# Side-chain changes in an antibody Fv against the CT0611 MPN domain

Target, the MPN domain of UPF0758 protein CT0611 from Chlorobaculum tepidum: KVKGARDVFEYMKGRIPDETKEHLFVLFLSTKNQILRHETITIGTLTASLIHPREIFKAAIRESAHSIILVHNHPSGDVQPSNADKQVTSILKKAGDLLQIELLDHVIVGNNDWFSFRDHALL

Starting Fv: VH: QVQLVQSGAEVKKPGSSVKVSCKASGYTFNIYAMSWVRQAPGQGLEWMGRIALIIDETNYAQKFQGRVTITADKSTSTAYMELSSLRSEDTAVYYCAREPTSNPSEDSGEYWGQGTTVTVSS VL: QSVLTQPPSASGTPGQRVTISCSGSSSEFGFYGVNWYQQLPGTAPKLLIYDDDYRPRGVPDRFSGSKSGTSASLAISGLQSEDEADYYCAAEGSRSNTIVFGGGIKLTVL

The predicted pose of the binder on its target:
């Protein structure tokens, strides 16, 4: 179960196949904040044009997810969000609000560090 | 050392406005959210709103929507809260507070200013 | 709308354990945790518990938090006279990006 960004960071340990590349994942959560599963959305430099809300939320509906969390790594280890990270988050927040499958957080993970959009009031 | 230092006490007449400042030091101002909270005499804490400095977005409690404006000057690391159309019920101590984070490489603590007393009387 | 309810007062004796409660008006005590604040007379509030049960650095380990369903609790063990203060819970609405405080509870140490 997930209570915050620390738990997301711990879950992702050992689950990023090639840390030299940027990966974006979605976590599908139950009503009790248990991770039902995660799914890789993109590999490589994140841009808003690579994000397809339709496919992400189709998967969320199939999983019967109550909510979702976005996670990605920056290979540099610098966890500050880019403009693309902010754009992707905004798009998926709006889609989630419409479908009532809430985007609870977006967590950028580094070596022993993370950045939570929620912690910084960006969601 | 993280410090939030607020402007001094003010006495205001009904219908006027007050602008309270909160100068931050000891941390990277631009990456943390800043909340404003007030407390009327003998009453509990009441959240007014916040500014998310990374994106310069504000969120206000519904009660204060339309009367409160929260801003910041990043060059001076100073946040401001302005409350307009003051009434006697607005007499309170007003606090700024840096919101906590979970990030282990940042100071995760929450820090509060010393408070600014605003008295609204005719 | 999120409404946090606390009893107006509680009391305990030195050395004992006291539990202070906070109830939500909805199941929206969900993902975002409950924070607890201590306010000594004439001072600004101080964060005691972050995110249900996390204790920030510098807060004594005799303070602990828990949450179950729509009820949250702050426990104080080894009660000291200096613990006499007002205690507030706070929560963030999952869709509103707003924070709500409970009404506060005055703890008296007898």
């Amino acid at each position: 179960k997930v209570k915050g960004a620390r738990d997301v960071f711990e879950y992702m340990k050992g689950r990023i196949p090639d840390e030299t590349k940027e990966h974006l994942f979605v976590l599908f959560l139950s009503t009790k904040n248990q991770i039902l599963r995660h799914e890789t959305i993109t590999i490589g430099t994140l841009t808003a044009s690579l994000i397809h809300p339709r496919e992400i939320f189709k998967a969320a509906i199939r999983e019967s997810a109550h909510s979702i969390i976005l996670v990605h790594n920056h290979p540099s280890g610098d966890v500050q969000p880019s403009n693309a990270d902010k754009q992707v988050t905004s798009i998926l927040k709006k889609a989630g609000d419409l479908l009532q499958i809430e985007l609870l957080d977006h967590v950028i993970v580094g070596n022993n560090d993370w950045f939570s959009f929620r912690d910084h009031a960006l969601l | 050392q993280v410090q939030l230092v607020q402007s001094g006490a003010e006495v205001k007449k009904p219908g006027s406005s007050v602008k309270v400042s909160c100068k931050a030091s000891g941390y990277t101002f631009n990456i943390y959210a800043m909340s404003w909270v007030r407390q009327a005499p003998g009453q509990g804490l009441e959240w007014m709103g916040r500014i998310a400095l990374i994106i310069d977005e504000t969120n206000y409690a519904q009660k204060f929507q339309g009367r409160v404006t929260i801003t910041a000057d990043k060059s001076t690391s100073t946040a401001y809260m302005e409350l307009s159309s003051l009434r006697s019920e607005d007499t309170a101590v007003y606090y700024c507070a840096r919101e906590p984070t979970s990030n282990p490489s940042e100071d995760s603590g929450e820090y509060w200013g010393q408070g600014t007393t605003v008295t609204v009387s005719s | 709308q999120s409404v946090l309810t606390q009893p107006p007062s509680a009391s305990g004796t030195p050395g004992q354990r006291v539990t202070i409660s906070c109830s939500g008006s909805s199941s929206e005590f969900g993902f975002y945790g409950v924070n607890w604040y201590q306010q000594l007379p004439g001072t600004a509030p101080k964060l005691l518990i972050y995110d249900d049960d996390y204790r920030p650095r510098g807060v004594p380990d005799r303070f602990s938090g828990s949450k179950s369903g729509t009820s949250a609790s702050l426990a104080i063990s080894g009660l000291q006279s200096e613990d006499e203060a007002d205690y507030y819970c706070a929560a963030e609405g999952s869709r509103s990006n707003t924070i709500v405080f409970g009404g506060g509870i005055k703890l008296t140490v007898l």

The site centred on target residues D113 to L123. Heavy CDR-H3 met target D113, W114, D119 and H120, while CDR-H2 covered target F115, A121 and L122. The light chain reached target R118 and a patch around K3 and L104.

However plausible they look, all structures and binding outcomes here were computed, not measured. Numbering runs sequentially along each chain, with antibody residues marked heavy or light. The parent means the best design so far, on which each mutant was built.

## CDR-H2 and the surrounding loops

With heavy I55->A and light R95->S, predicted binding deteriorated sharply versus the parent. Heavy I55 had rested against target L122, and light R95 had formed a salt bridge with target D97. Shorter side chains could have forfeited both, but the mutant gave no reliable pose to check.

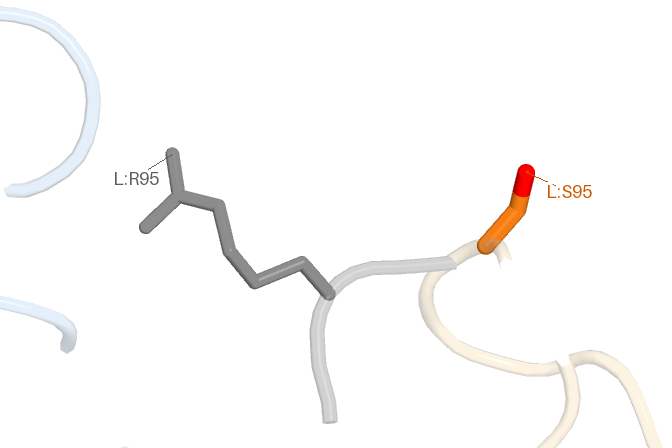
Light R95->S, with the old binder laid onto the new pose and no target residue near enough to draw; close-ups show old side chains gray, new ones orange and target residues blue. Here and below, any dashes link polar atoms that lie close in one sampled model; the text follows the consensus of the predictions, so the two can differ.

Against the parent, light F31->Q with light D51->W likely lost on binding, by a wide predicted margin. Light F31 had nestled among target V2, K3, N33, I69 and L104, whereas light D51 only grazed the target. No dependable complex emerged, though I suspect a polar amide was a poor substitute for the ring on that partly hydrophobic patch.

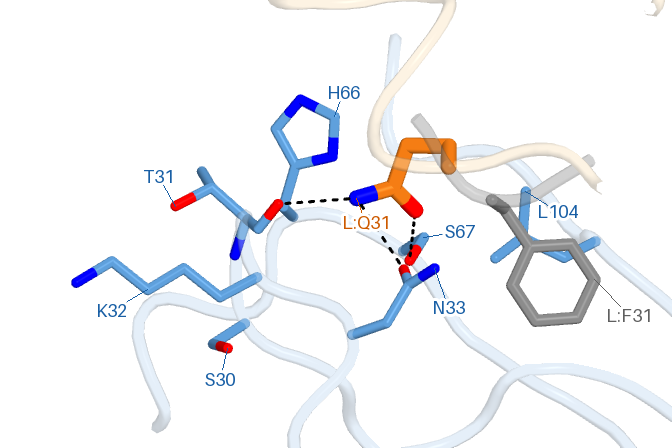
Light F31->Q near target N33, H66 and L104.

If I had to sum up the prediction for heavy A52->M with heavy S105->K, it would be much worse. Heavy A52 had sat against target A121, and heavy S105 had hydrogen-bonded to target D113. Long side chains may have crowded these spots, but the pose was too uncertain to tell.

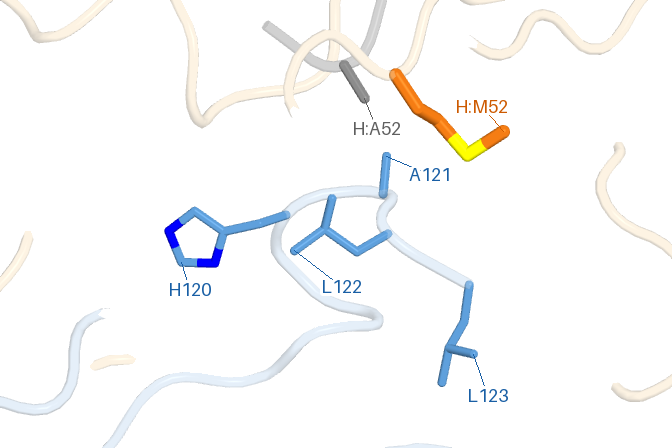
Heavy A52->M beside target H120, A121, L122 and L123.

Here's what light D51->Q with light R95->Y did: it raised predicted affinity slightly, and both changes were carried forward. Light Q51 brushed target D119 as well as K3 and G4. Light Y95 gave up the salt bridge to target D97 without finding a steady partner, and light Y32 lost its hydrogen bond to target R118. The contacts did not explain the gain.

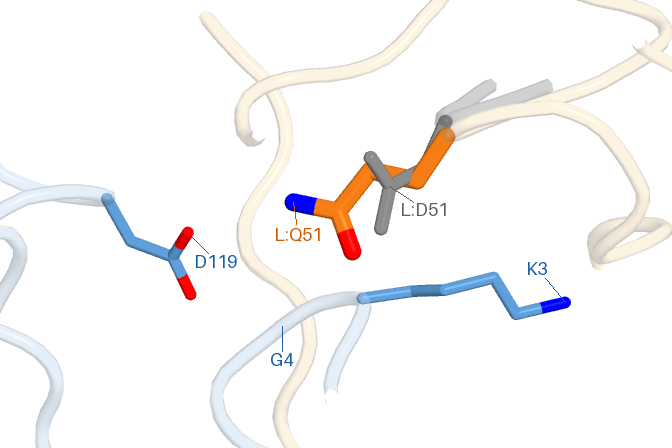
Light D51->Q near target K3, G4 and D119.

## CDR-H3 and the target strand at D113

Next came heavy N103->S with light Q51->D, and the predicted call was about the same binding, so the parent stayed. Serine kept the asparagine's hydrogen bond to target D113 and its packing against W114, and added a bond to the W114 backbone. Light D51 only skimmed target K3.

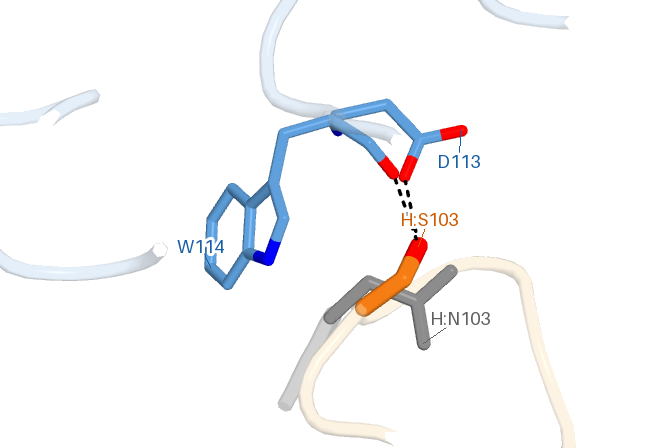
Heavy N103->S beside target D113 and W114.

What heavy S102->T, heavy P104->H and light G93->E produced was far weaker predicted binding. Heavy S102 had hydrogen-bonded to target W114 and D119, heavy P104 had leaned on that tryptophan, and light G93 had no stable contact. Adding a branch and removing a proline may have distorted CDR-H3, though there was no trustworthy pose to inspect.

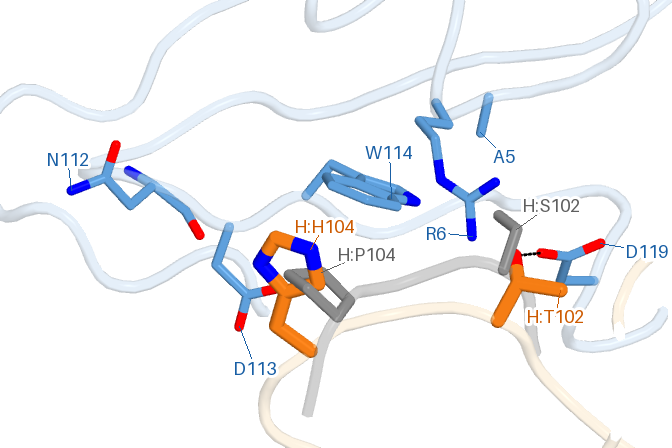
Heavy S102->T and P104->H near target D113, W114 and D119.

With heavy E57->K, heavy N103->S and light F29->I, modelled binding improved, and this became the parent. Heavy K57 just reached target A121 and L123, where glutamate had made no lasting contact. Heavy S103 kept the bond to target D113, and light residue 29 stayed off the target. Elsewhere, light Y95 settled against target E102. No single change could be credited.

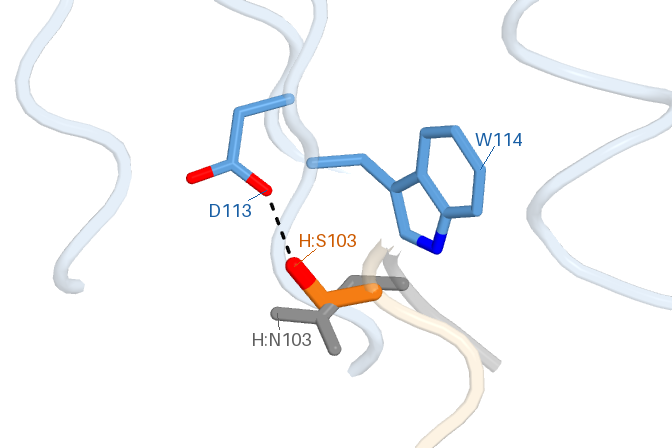
Heavy N103->S with target D113 and W114.

## Around target R118 and H120

Against the parent, heavy A33->V, heavy I55->N and light N97->R were predicted to lose on binding. Heavy V33 packed more closely against target H120 and A121, but heavy N55 nearly let go of target L122. Light R97 kept the bond to the target L123 backbone while bringing positive charge near target K93 and R118. Repulsion and lost hydrophobic contact were both plausible costs.

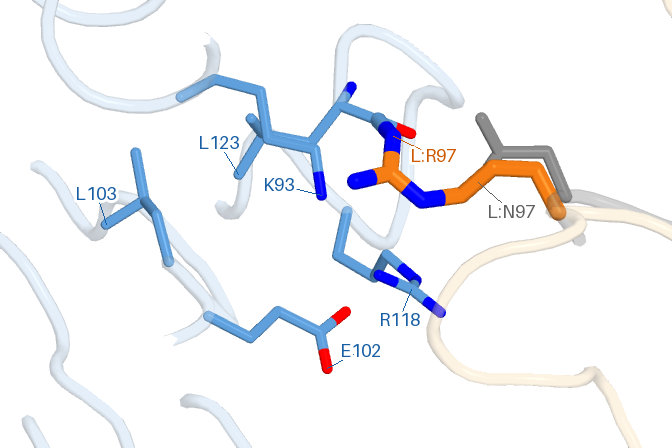
Light N97->R near target K93, R118 and L123.

In a word, the prediction for heavy I31->M with light Y95->S was neutral, and neither was kept. Methionine turned a glancing contact with target Q80 into packing, while serine lost the tyrosine's contact with target E102. The two may have cancelled out.

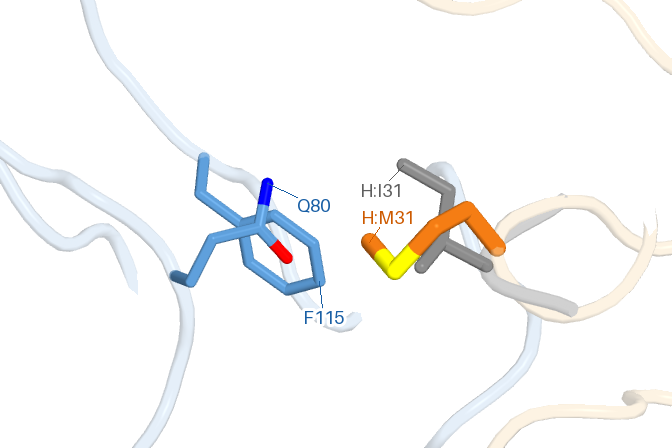
Heavy I31->M near target Q80 and F115.

Here's what heavy S103->V did alone: it lowered computed affinity. Valine has no hydroxyl, so the hydrogen bond to target D113 went, and neighbouring heavy S102 lost its bond to target W114. Since asparagine and serine had both bonded to that aspartate, I inferred that this position needed a hydrogen-bond donor.

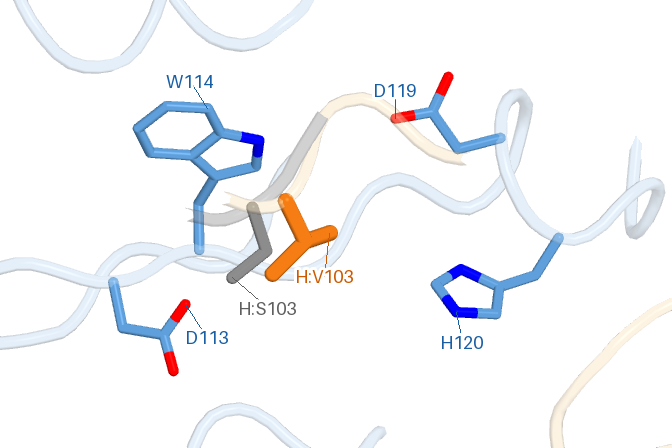
Heavy S103->V among target D113, W114, D119 and H120.

For heavy T101->K with heavy S105->R, the predicted call was greatly reduced binding. Heavy T101 had lain against target D119 and H120, and heavy S105 had bonded to target D113. Positive charges facing aspartates look attractive, yet no credible pose resulted, perhaps because the long side chains did not fit.

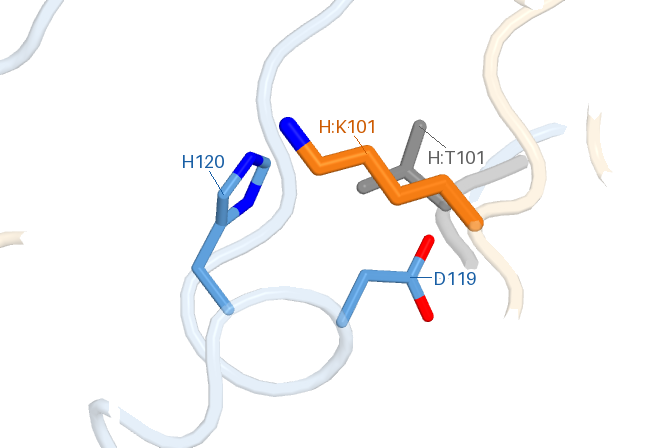
Heavy T101->K beside target D119 and H120.

## The target K86 and L122 patch, and CDR-H1

What heavy I54->D produced was slightly tighter predicted binding, making it the parent. Isoleucine had contacted target K86, F115, H120 and L122; aspartate traded that for a salt bridge to K86. Heavy Y32 also came to rest on target H120. A lysine bordering the hydrophobic patch apparently allowed either kind of chemistry.

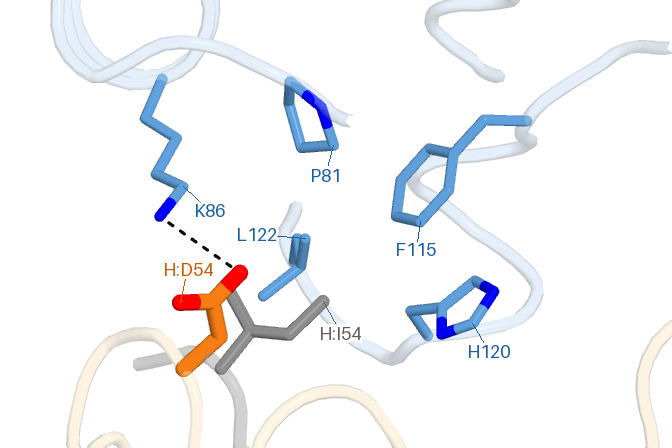
Heavy I54->D near target K86, F115, H120 and L122.

With heavy I55->Y, expected binding deteriorated versus the parent. Tyrosine still covered target L122 and also reached K86, but heavy I31 and Y32 both lost their contacts with target H120. The larger ring may have nudged CDR-H1 away, costing more than it gained locally.

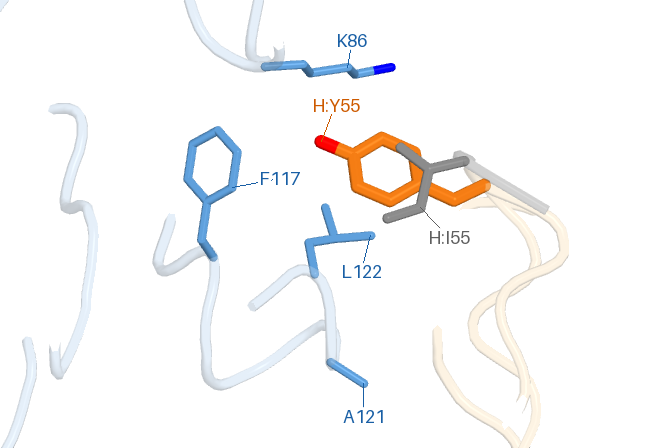
Heavy I55->Y near target K86, F117, A121 and L122.

Against the parent, heavy I31->N with heavy M34->L likely tied on predicted binding, and was not carried forward. Heavy residue 31 lost its backbone hydrogen bond to target H120, leaving only faint contact there and at target Q80. Heavy residue 34 stayed out of the interface. New contacts elsewhere, including heavy S102 against target W114, may have compensated.

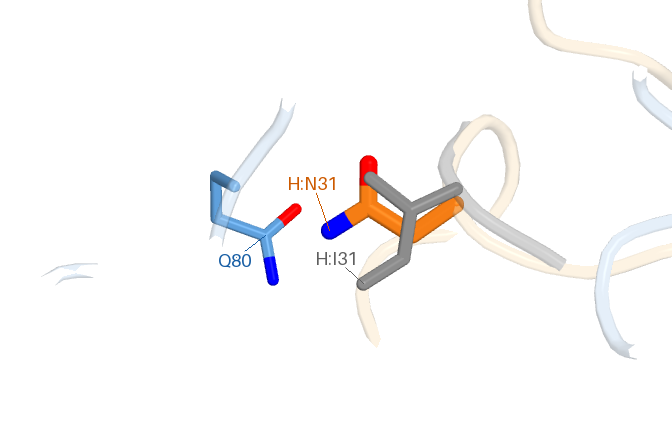
Heavy I31->N beside target Q80.

## The CDR-H3 loop and its neighbours

Summed up briefly, heavy S102->R with light Q51->N was predicted to be far worse. Arginine formed a salt bridge with target D119 and a backbone bond to W114, replacing the serine's hydrogen-bond network with those residues. Light N51 lost the bond that glutamine had by then made to target D119. One charge pair apparently could not replace several well-placed polar contacts.

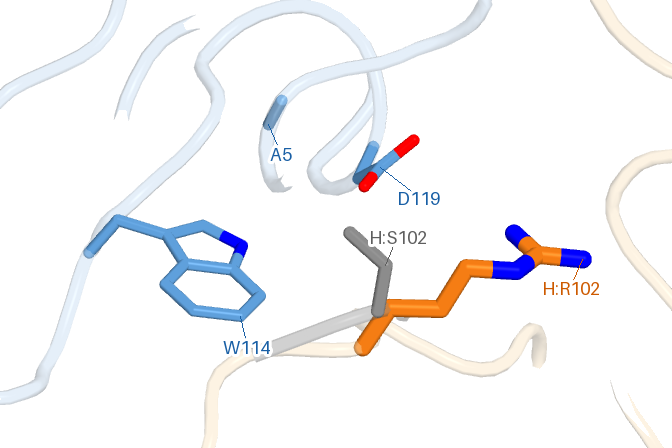
Heavy S102->R near target A5, W114 and D119.

Here's what heavy D54->I with heavy E106->L did: it raised modelled affinity slightly, and both were kept. The restored isoleucine exchanged the salt bridge for packing against target K86, F115 and L122. Heavy L106 lost the glutamate's hydrogen bond to target H120, but heavy T101 gained one, and heavy S102 engaged target W114 more closely. Since aspartate had earlier edged out isoleucine, leucine may have supplied the gain, but it was never tested alone.

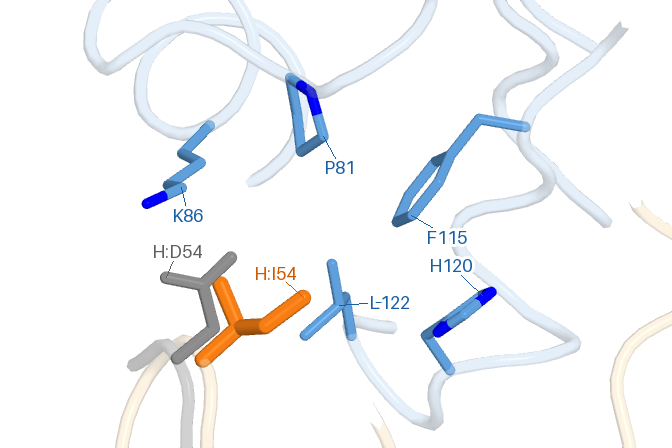
Heavy D54->I near target K86, F115 and L122.

For heavy P104->Q with heavy S105->K, the predicted call was reduced binding. Glutamine still lay against target W114, and lysine reached the target N111 backbone, but the serine's side-chain bond to target D113 disappeared. Heavy S102 also lost packing and a backbone bond to target W114, suggesting that the loop had loosened.

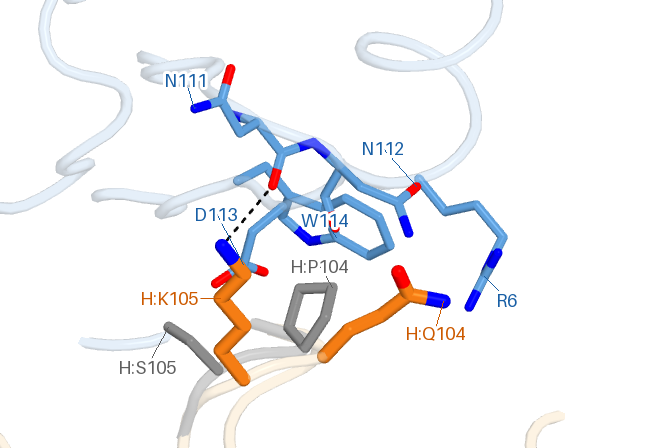
Heavy P104->Q and S105->K near target N111, D113 and W114.

## The whole interface

The best design was the mutant that introduced heavy D54->I and E106->L: VH: QVQLVQSGAEVKKPGSSVKVSCKASGYTFNIYAMSWVRQAPGQGLEWMGRIALIIDKTNYAQKFQGRVTITADKSTSTAYMELSSLRSEDTAVYYCAREPTSSPSLDSGEYWGQGTTVTVSS VL: QSVLTQPPSASGTPGQRVTISCSGSSSEIGFYGVNWYQQLPGTAPKLLIYQDDYRPRGVPDRFSGSKSGTSASLAISGLQSEDEADYYCAAEGSYSNTIVFGGGIKLTVL

It differed from the start by heavy E57->K, N103->S and E106->L, and light F29->I, D51->Q and R95->Y. Its predicted binding was far better than the start's, with moderate confidence in the modelled interface.

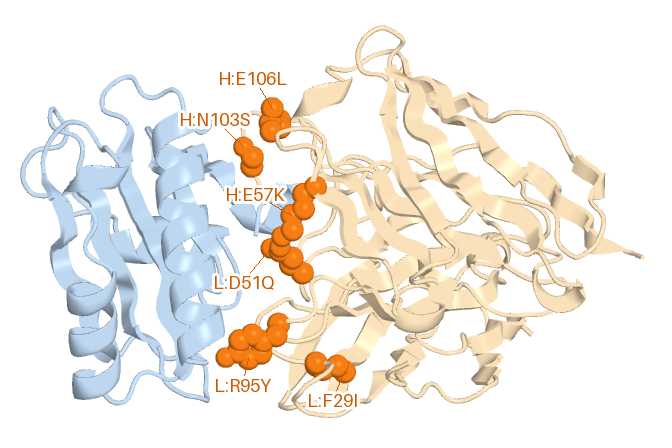
The final complex, with the target pale blue, the binder pale orange and side chains that differ from the start as orange spheres.

The predictions favored a compact, polar CDR-H3 against target D113, W114, D119 and H120: threonine at heavy 101, serines at 102 and 105, a small hydrogen-bond donor at 103 and proline at 104. In CDR-H2 they favored alanine at heavy 52 against target A121 and isoleucine at heavy 55 against target L122. Heavy 54 could either pack as isoleucine or pair with target K86 as aspartate, and heavy K57 ended up bonded to the target L123 backbone.

On the light chain, the favored design placed aromatic F31 on the target V2, I69 and L104 patch, with light Y32 and Y95 at target E102. Light Y50 and Q51 hydrogen-bonded to target D119, while acidic light D53 and E92 paired with target K3 and R118, respectively.

The clearest things to avoid were valine at heavy 103 and tyrosine at heavy 55, each tested alone. From combined changes, and so less certainly, the predictions also disfavored losing light F31 or heavy P104, putting arginine at light 97, and placing long basic side chains at heavy 101, 102 or 105, even with target aspartates close by.